# Side-chain changes in a nanobody against an RNase H domain protein

## The starting design

The target was an RNase H type-1 domain-containing protein from Lactobacillaceae, possibly just one domain of it.

Target sequence: MIKIYTDAAVRPIDQQASAGCVIVTDQQQYQLKTALGPMDNHQAEFAAAIWGFEQLQTFQLPPQIVMFYTDSRLVSDAITKNYSHHYAQQLALLNNQLDRFDPVVVQWIPDRDNQGAHHLALQALS

Starting nanobody, 120 residues: QVQLQESGGGLVQPGGSLRLSCAASGSDLPIIAMGWYRQAPGKQREQVATIVDYGRPKYADSVKGRFTISRDNAKNTVYLQMNSLKPEDTAVYYCNAAYLITVFKVSRSWGQGTQVTVSS

This is the structural model for those sequences.
Amino acid sequence: MIKIYTDAAVRPIDQQASAGCVIVTDQQQYQLKTALGPMDNHQAEFAAAIWGFEQLQTFQLPPQIVMFYTDSRLVSDAITKNYSHHYAQQLALLNNQLDRFDPVVVQWIPDRDNQGAHHLALQALS
Amino acid sequence: QVQLQESGGGLVQPGGSLRLSCAASGSDLPIIAMGWYRQAPGKQREQVATIVDYGRPKYADSVKGRFTISRDNAKNTVYLQMNSLKPEDTAVYYCNAAYLITVFKVSRSWGQGTQVTVSS
Repeated sequence: MIKIYTDAAVRPIDQQASAGCVIVTDQQQYQLKTALGPMDNHQAEFAAAIWGFEQLQTFQLPPQIVMFYTDSRLVSDAITKNYSHHYAQQLALLNNQLDRFDPVVVQWIPDRDNQGAHHLALQALS
Repeated sequence: QVQLQESGGGLVQPGGSLRLSCAASGSDLPIIAMGWYRQAPGKQREQVATIVDYGRPKYADSVKGRFTISRDNAKNTVYLQMNSLKPEDTAVYYCNAAYLITVFKVSRSWGQGTQVTVSS
């Protein structure tokens, strides 16, 4: 089983966004972060998820369940409903990533349970 | 523990159809994914079709357009409708369920398997 946690951070003054990602496999834990460029909080949560799954794909791990943890209700609801009024393009990109795995199961978690990904996102804001 | 009961296997002619069923019981733990896998003699077990709780099914390329997975959440039951069966579909078909022990810990259960034989 693979666990992937994603989170975004957005600096209010200039809308600069960043992503954090924690990937947990049977063997080890990966801690990843990146800048995303300027965007709003909701765009950033989708971008962090898309980027996180892109990183997971590069590991070429054997097929297994992927548990996707997010503290974004918008992202988790969009996946479970297969619909987003304002973020349909971002959802389509995310679904393309999710379709590469067997299967991906999204779980919403409160921010207090997502501190690792959040800390990484903050580190990438500069 | 989640227990899985498969049914619906059998012998069928090429071009025929079968419907497999798998009922989950024995626990109140949330089942987050169910699916069908198959194993032919001398081959590794392969994914056939999976469905998550919210209904985005995934299929192996070899069965797309011929097989349909569906789920009855009220009965904790998953179905595999197999149409246009080919001799290459001959295998033992296993049901699988993934379920939460906790939000952060997942386990899987496997059925005993049901034989599907496609032969003249």

Numbering runs sequentially along each chain rather than by an antibody scheme. All structures, and every gain, loss or tie reported here, were computed rather than measured.

The nanobody sat across the target's strands and neighboring loops and helices. In CDR1, I32 lay against target M67 and V105, while framework Q47 met target D102. In CDR2, T50 hydrogen-bonded to target D102, V52 rested on target P103, and R56 formed a salt bridge with target D99. Binder Y54 and K58 bonded to the target backbone at V104 and F101, respectively.

In CDR3, the backbones of V103 and F104 bonded to target Y69 and K3, respectively. The F104 ring nestled among target Y5, Y69, I109 and D113, and binder V106 covered target M1 and M67.

## I32L, R56I, L100Y and V103A

These changes made a poorer predicted binder than the start. The mutant could not be placed reliably, so its contacts were unknown. Isoleucine could not have kept R56's salt bridge to target D99, but no single change could be blamed.

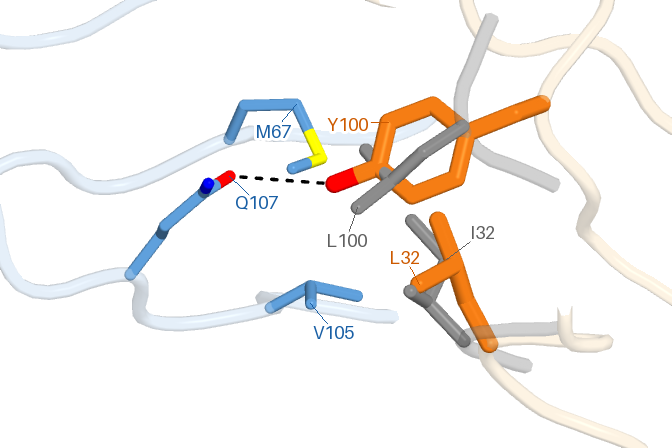
I32L and L100Y near target M67, V105 and Q107, with old side chains gray, new ones orange and target residues blue. Only one of the repeated predictions is pictured each time, with dashes for its possible hydrogen bonds; the text follows the consensus of the predictions, so the two can differ.

## R56G

The R56G mutant roughly kept its predicted affinity and was not adopted. Glycine gave up the contact with target N95 and the salt bridge to D99. Binder K58 left the target F101 backbone and paired with D99 instead, which may have compensated.

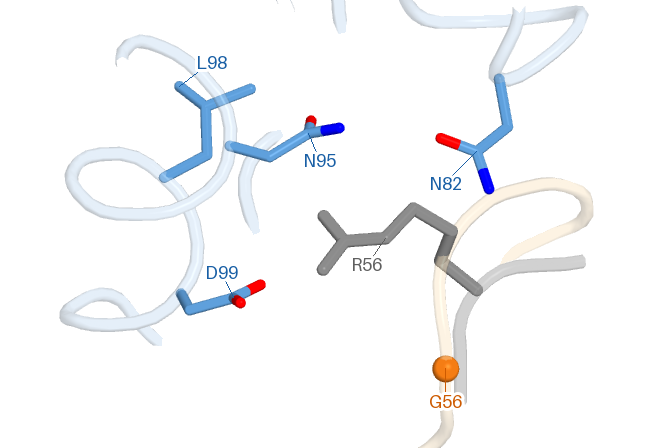
R56G beside target N95, L98 and D99.

## V52D

With V52D in place, predicted engagement was far worse than at the start, and no reliable binding geometry emerged. Valine had rested on target P103. A carboxylate was probably costly against that nonpolar ring, close to the acidic target D102.

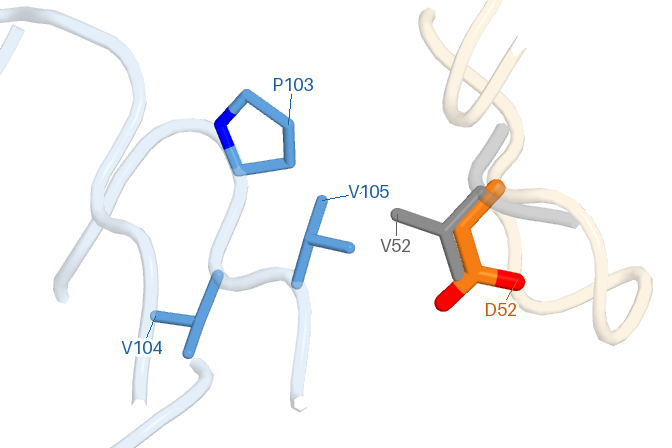
V52D laid onto the earlier design's pose, beside target P103, V104 and V105.

## L29Y, I32S, F104W and R108E

This set made a poorer predicted binder, with an uncertain placement. Serine shortened the CDR1 side chain covering target M67 and V105, and tryptophan enlarged the CDR3 ring beside target Y5 and Y69. Either might have hurt, but neither was isolated here.

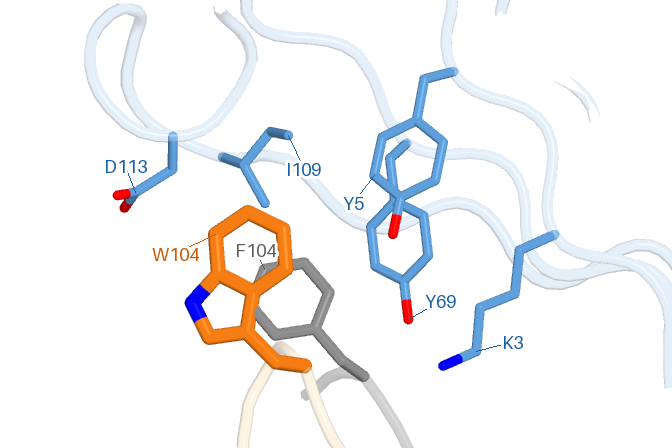
F104W among target K3, Y5, Y69, I109 and D113.

## R56Y, K58N, V106T and R108Y

This mutant lost much predicted affinity and had no dependable pose. It removed both CDR2 positive charges near target D99 and put a hydroxyl where binder V106 had met target M1 and M67. Both were plausible costs.

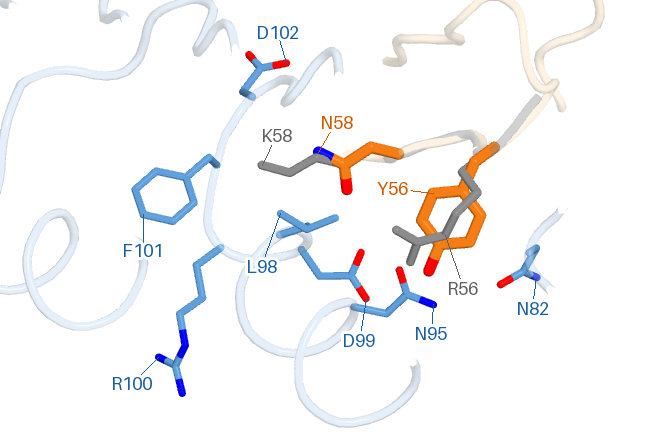
K58N and R56Y laid onto the earlier design's pose, near target N95, D99, F101 and D102.

## A33M, T50I, Y54H and R56V

With these changes, the target was engaged about as well as before in the model, so the starting design stayed. Binder M33 and I50 both leaned on target P103, H54 kept only T80, and V56 met N82. The new nonpolar contacts may have offset the lost bonds to target D99, D102 and V104.

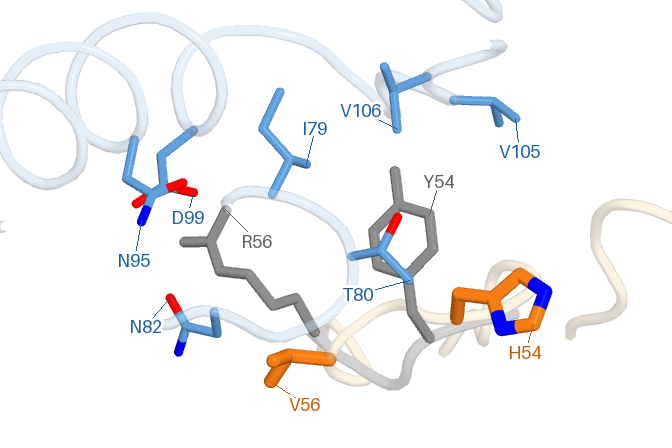
Y54H and R56V near target I79, T80, N82 and D99.

## Y54R

Y54R gave an about equivalent predicted binder and was not kept. Arginine only grazed target T80, giving up tyrosine's contacts with I79, V104 and V106. Binder R56 reached target N82 and K58 bonded to the target D99 backbone, perhaps making up the difference.

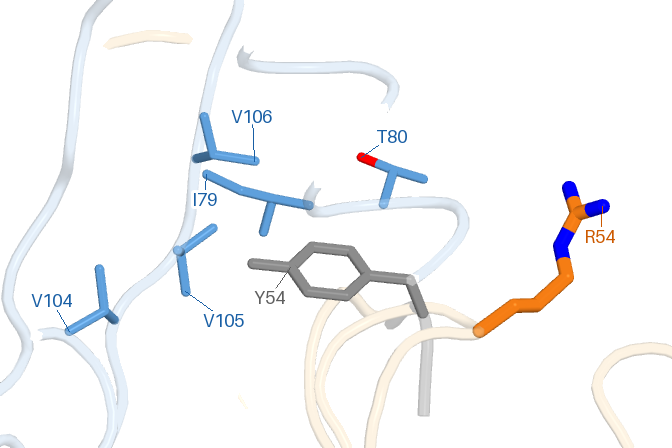
Y54R beside target I79, T80 and V106.

## V103F

The V103F mutant held its predicted affinity and was set aside. This CDR3 residue retained its backbone bond to target Y69, and the new ring spread over Y69, Q107 and I109. Binder Y54 meanwhile lost target I79 and its bond to V104, possibly cancelling the benefit.

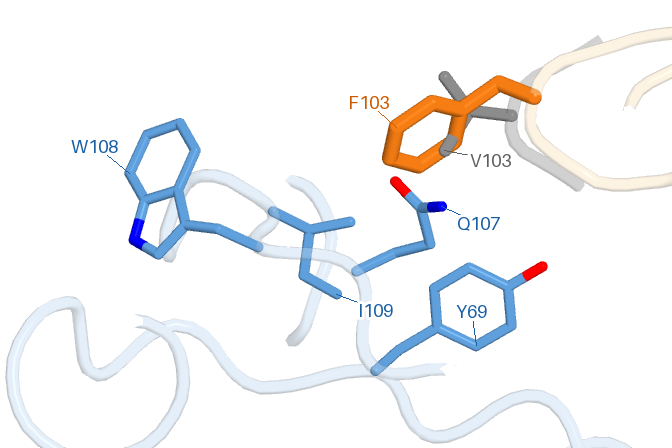
V103F against target Y69, Q107 and I109.

## R108E

With R108E in place, predicted engagement was far better, and this became the best design so far. The CDR3 arginine had only brushed target I65, D102 and P103, and glutamate made no lasting contact. Binder R56 gained a hydrogen bond to target N95, but the contacts did not explain so large a gain. The result suggested that other changes had spoiled the earlier mutant containing R108E.

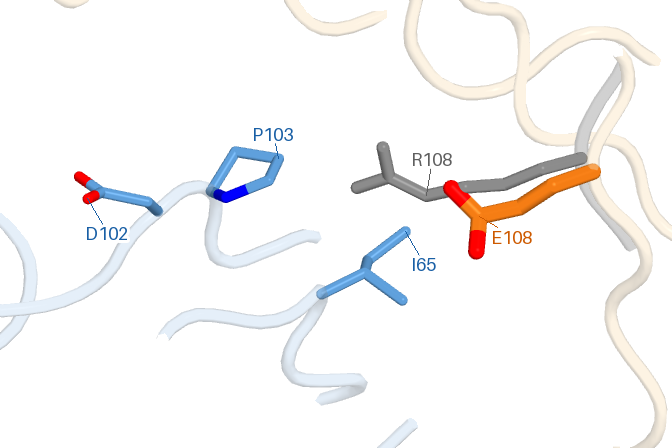
R108E near target I65, D102 and P103.

## L29Y, I32V, A98V and K105D

These changes made a better predicted binder than the best design so far, and all were carried forward. In CDR3, V98 settled against target I65, which alanine had scarcely reached. Binder V32 kept target V105 but released M67, while Y29 and D105 had no stable target contact. Covering I65 may have helped, though the credit could not be divided.

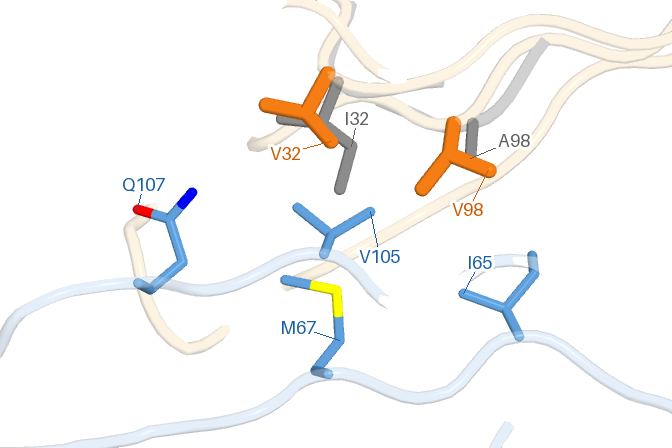
I32V and A98V near target I65, M67 and V105.

## V32I, V103I, D105N and E108D

This mutant lost much predicted affinity and was dropped. Binder I32 regained target M67, and I103 shifted its side chain from target Y69 to Q107 and I109. Binder N105 remained out of contact, and D108 lacked the contact with target I65 that E108 had by then acquired. These small shifts did not readily explain the size of the loss.

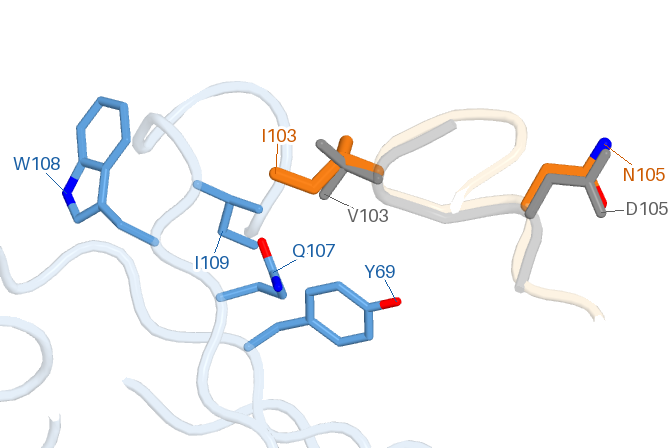
V103I and D105N near target Y69, Q107 and I109.

## F104W

With F104W alone, predicted engagement was worse than for the best design so far. Tryptophan kept the backbone bond to target K3 and the contacts with Y69, I109 and D113. However, binder Y54 lost its hold on target V104 and V106, suggesting that the larger ring nudged the whole nanobody.

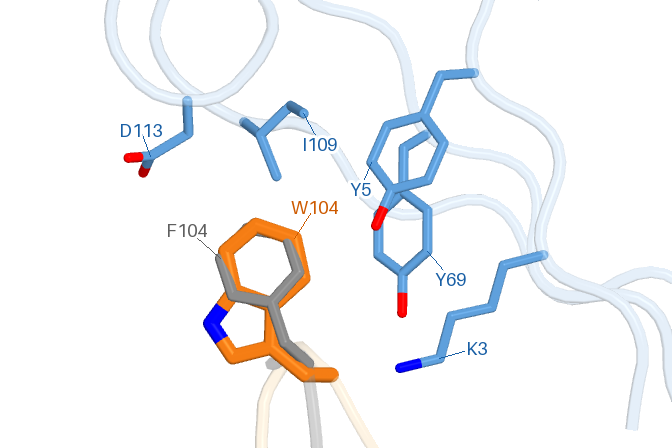
F104W beside target K3, Y69, I109 and D113.

## T50E and K58I

This pair made a far poorer predicted binder. Binder T50 had hydrogen-bonded to target D102, and K58 had lain along target D99 and D102. Both replacements touched only target P103. Adding a negative charge while removing a positive one probably suited this acidic patch badly.

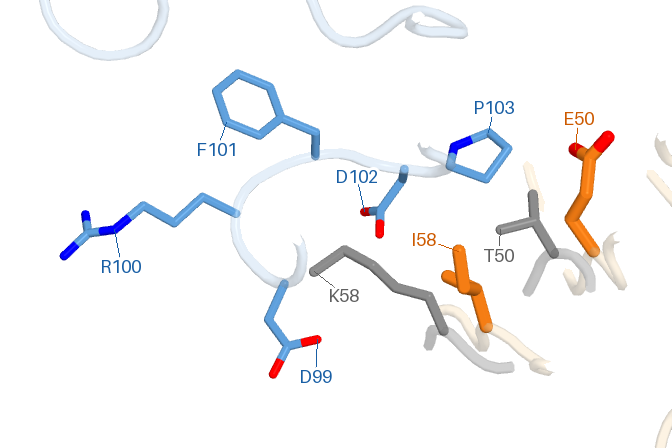
K58I and T50E near target D99, D102 and P103.

## Y54R

On the current background, the Y54R mutant lost predicted affinity. Arginine again only skimmed target T80, sacrificing contacts with I79 and V106 and the bond to the V104 backbone. The compensating contacts seen earlier were not gained this time, which may explain why a once neutral change now cost something.

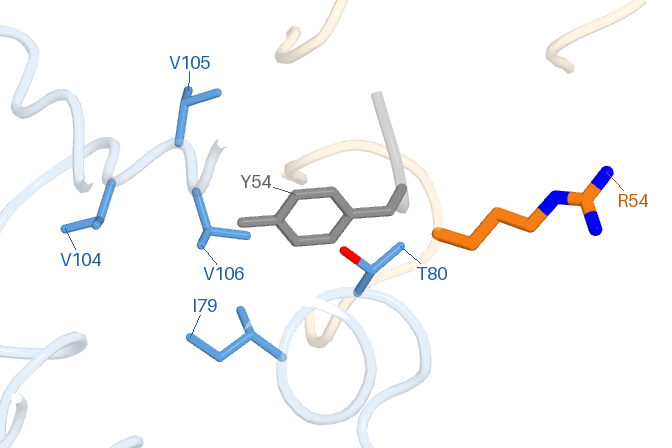
Y54R near target I79, T80, V104 and V106.

## V52T and P57T

With these CDR2 changes, the target was engaged better in the model, and the pair entered the best design so far. Binder T52 lightly touched target V104 and V105, much as valine had, while position 57 stayed out of contact. Binder R56 gained target L98. Replacing proline may have let the loop settle, and threonine, unlike aspartate, kept valine's shape without adding charge.

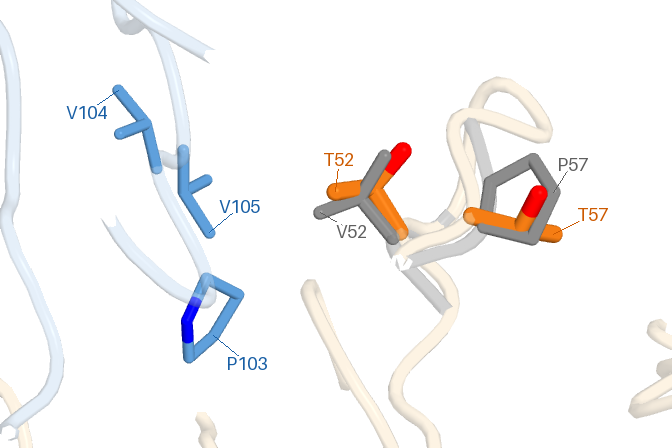
V52T and P57T near target P103, V104 and V105.

## Y54F

Y54F made a poorer predicted binder than the best design so far. The ring still lay against target I79, T80 and V106, but the hydrogen bonds to the target backbone at V104 and V106 disappeared. This pointed to the tyrosine hydroxyl as a useful anchor.

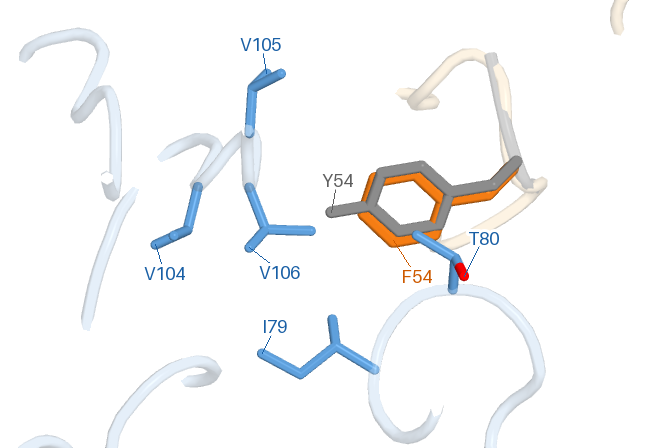
Y54F beside target I79, T80, V104 and V106.

## V103I

The V103I mutant kept about the same predicted affinity and was not adopted. The backbone bond to target Y69 survived, while the side chain traded Y69 for Q107. As with phenylalanine, extra bulk brought no net benefit.

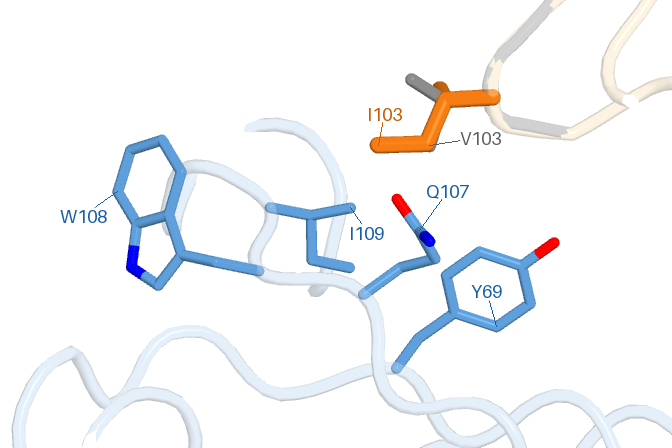
V103I near target Y69 and Q107.

## L100M

With L100M in CDR3, predicted engagement matched the best design so far, and leucine stayed. Leucine had only grazed target M67 and Q107. Methionine sat more firmly on Q107, apparently to little effect.

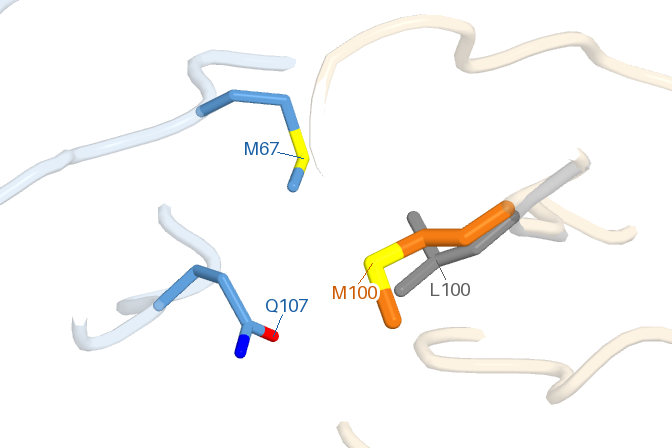
L100M near target M67 and Q107.

## The final design

The best design overall carried L29Y, I32V, V52T, P57T, A98V, K105D and R108E. It was predicted to bind far better than the start, with a confidently modelled interface.

Final sequence: QVQLQESGGGLVQPGGSLRLSCAASGSDYPIVAMGWYRQAPGKQREQVATITDYGRTKYADSVKGRFTISRDNAKNTVYLQMNSLKPEDTAVYYCNAVYLITVFDVSESWGQGTQVTVSS

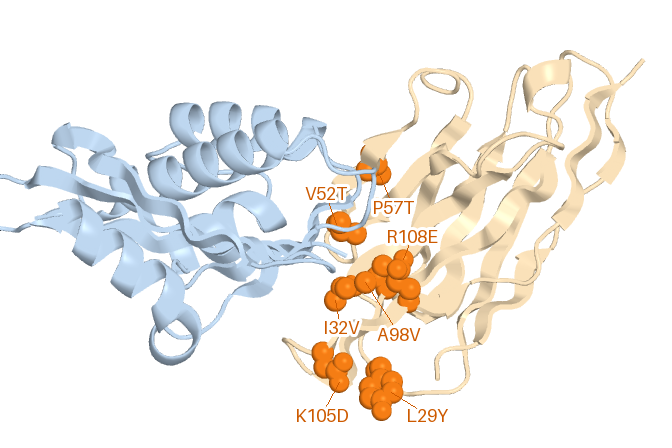
The final complex, with the target pale blue, the binder pale orange and side chains that differ from the start as orange spheres.

## What this target wants

The predictions favored tyrosine at binder position 54, with its ring against target I79 and T80 and its hydroxyl available to the V104 and V106 backbone. At binder 104, they preferred phenylalanine to tryptophan among target Y5, Y69, I109 and D113. Valines at binder 32, 98 and 106 covered target V105, I65 and the M1/M67 patch, although none was tested alone.

Near target D99 and D102, the favored design kept binder T50, R56 and K58, though R56 had been dispensable at the start. The clearest single predicted gain came from glutamate at binder 108, with little direct contact to explain it. Binder positions 100 and 103 tolerated other hydrophobic side chains without improving.

The predictions argued against aspartate at binder 52, against T50E combined with K58I, and against losing the Y54 hydroxyl once the interface had improved.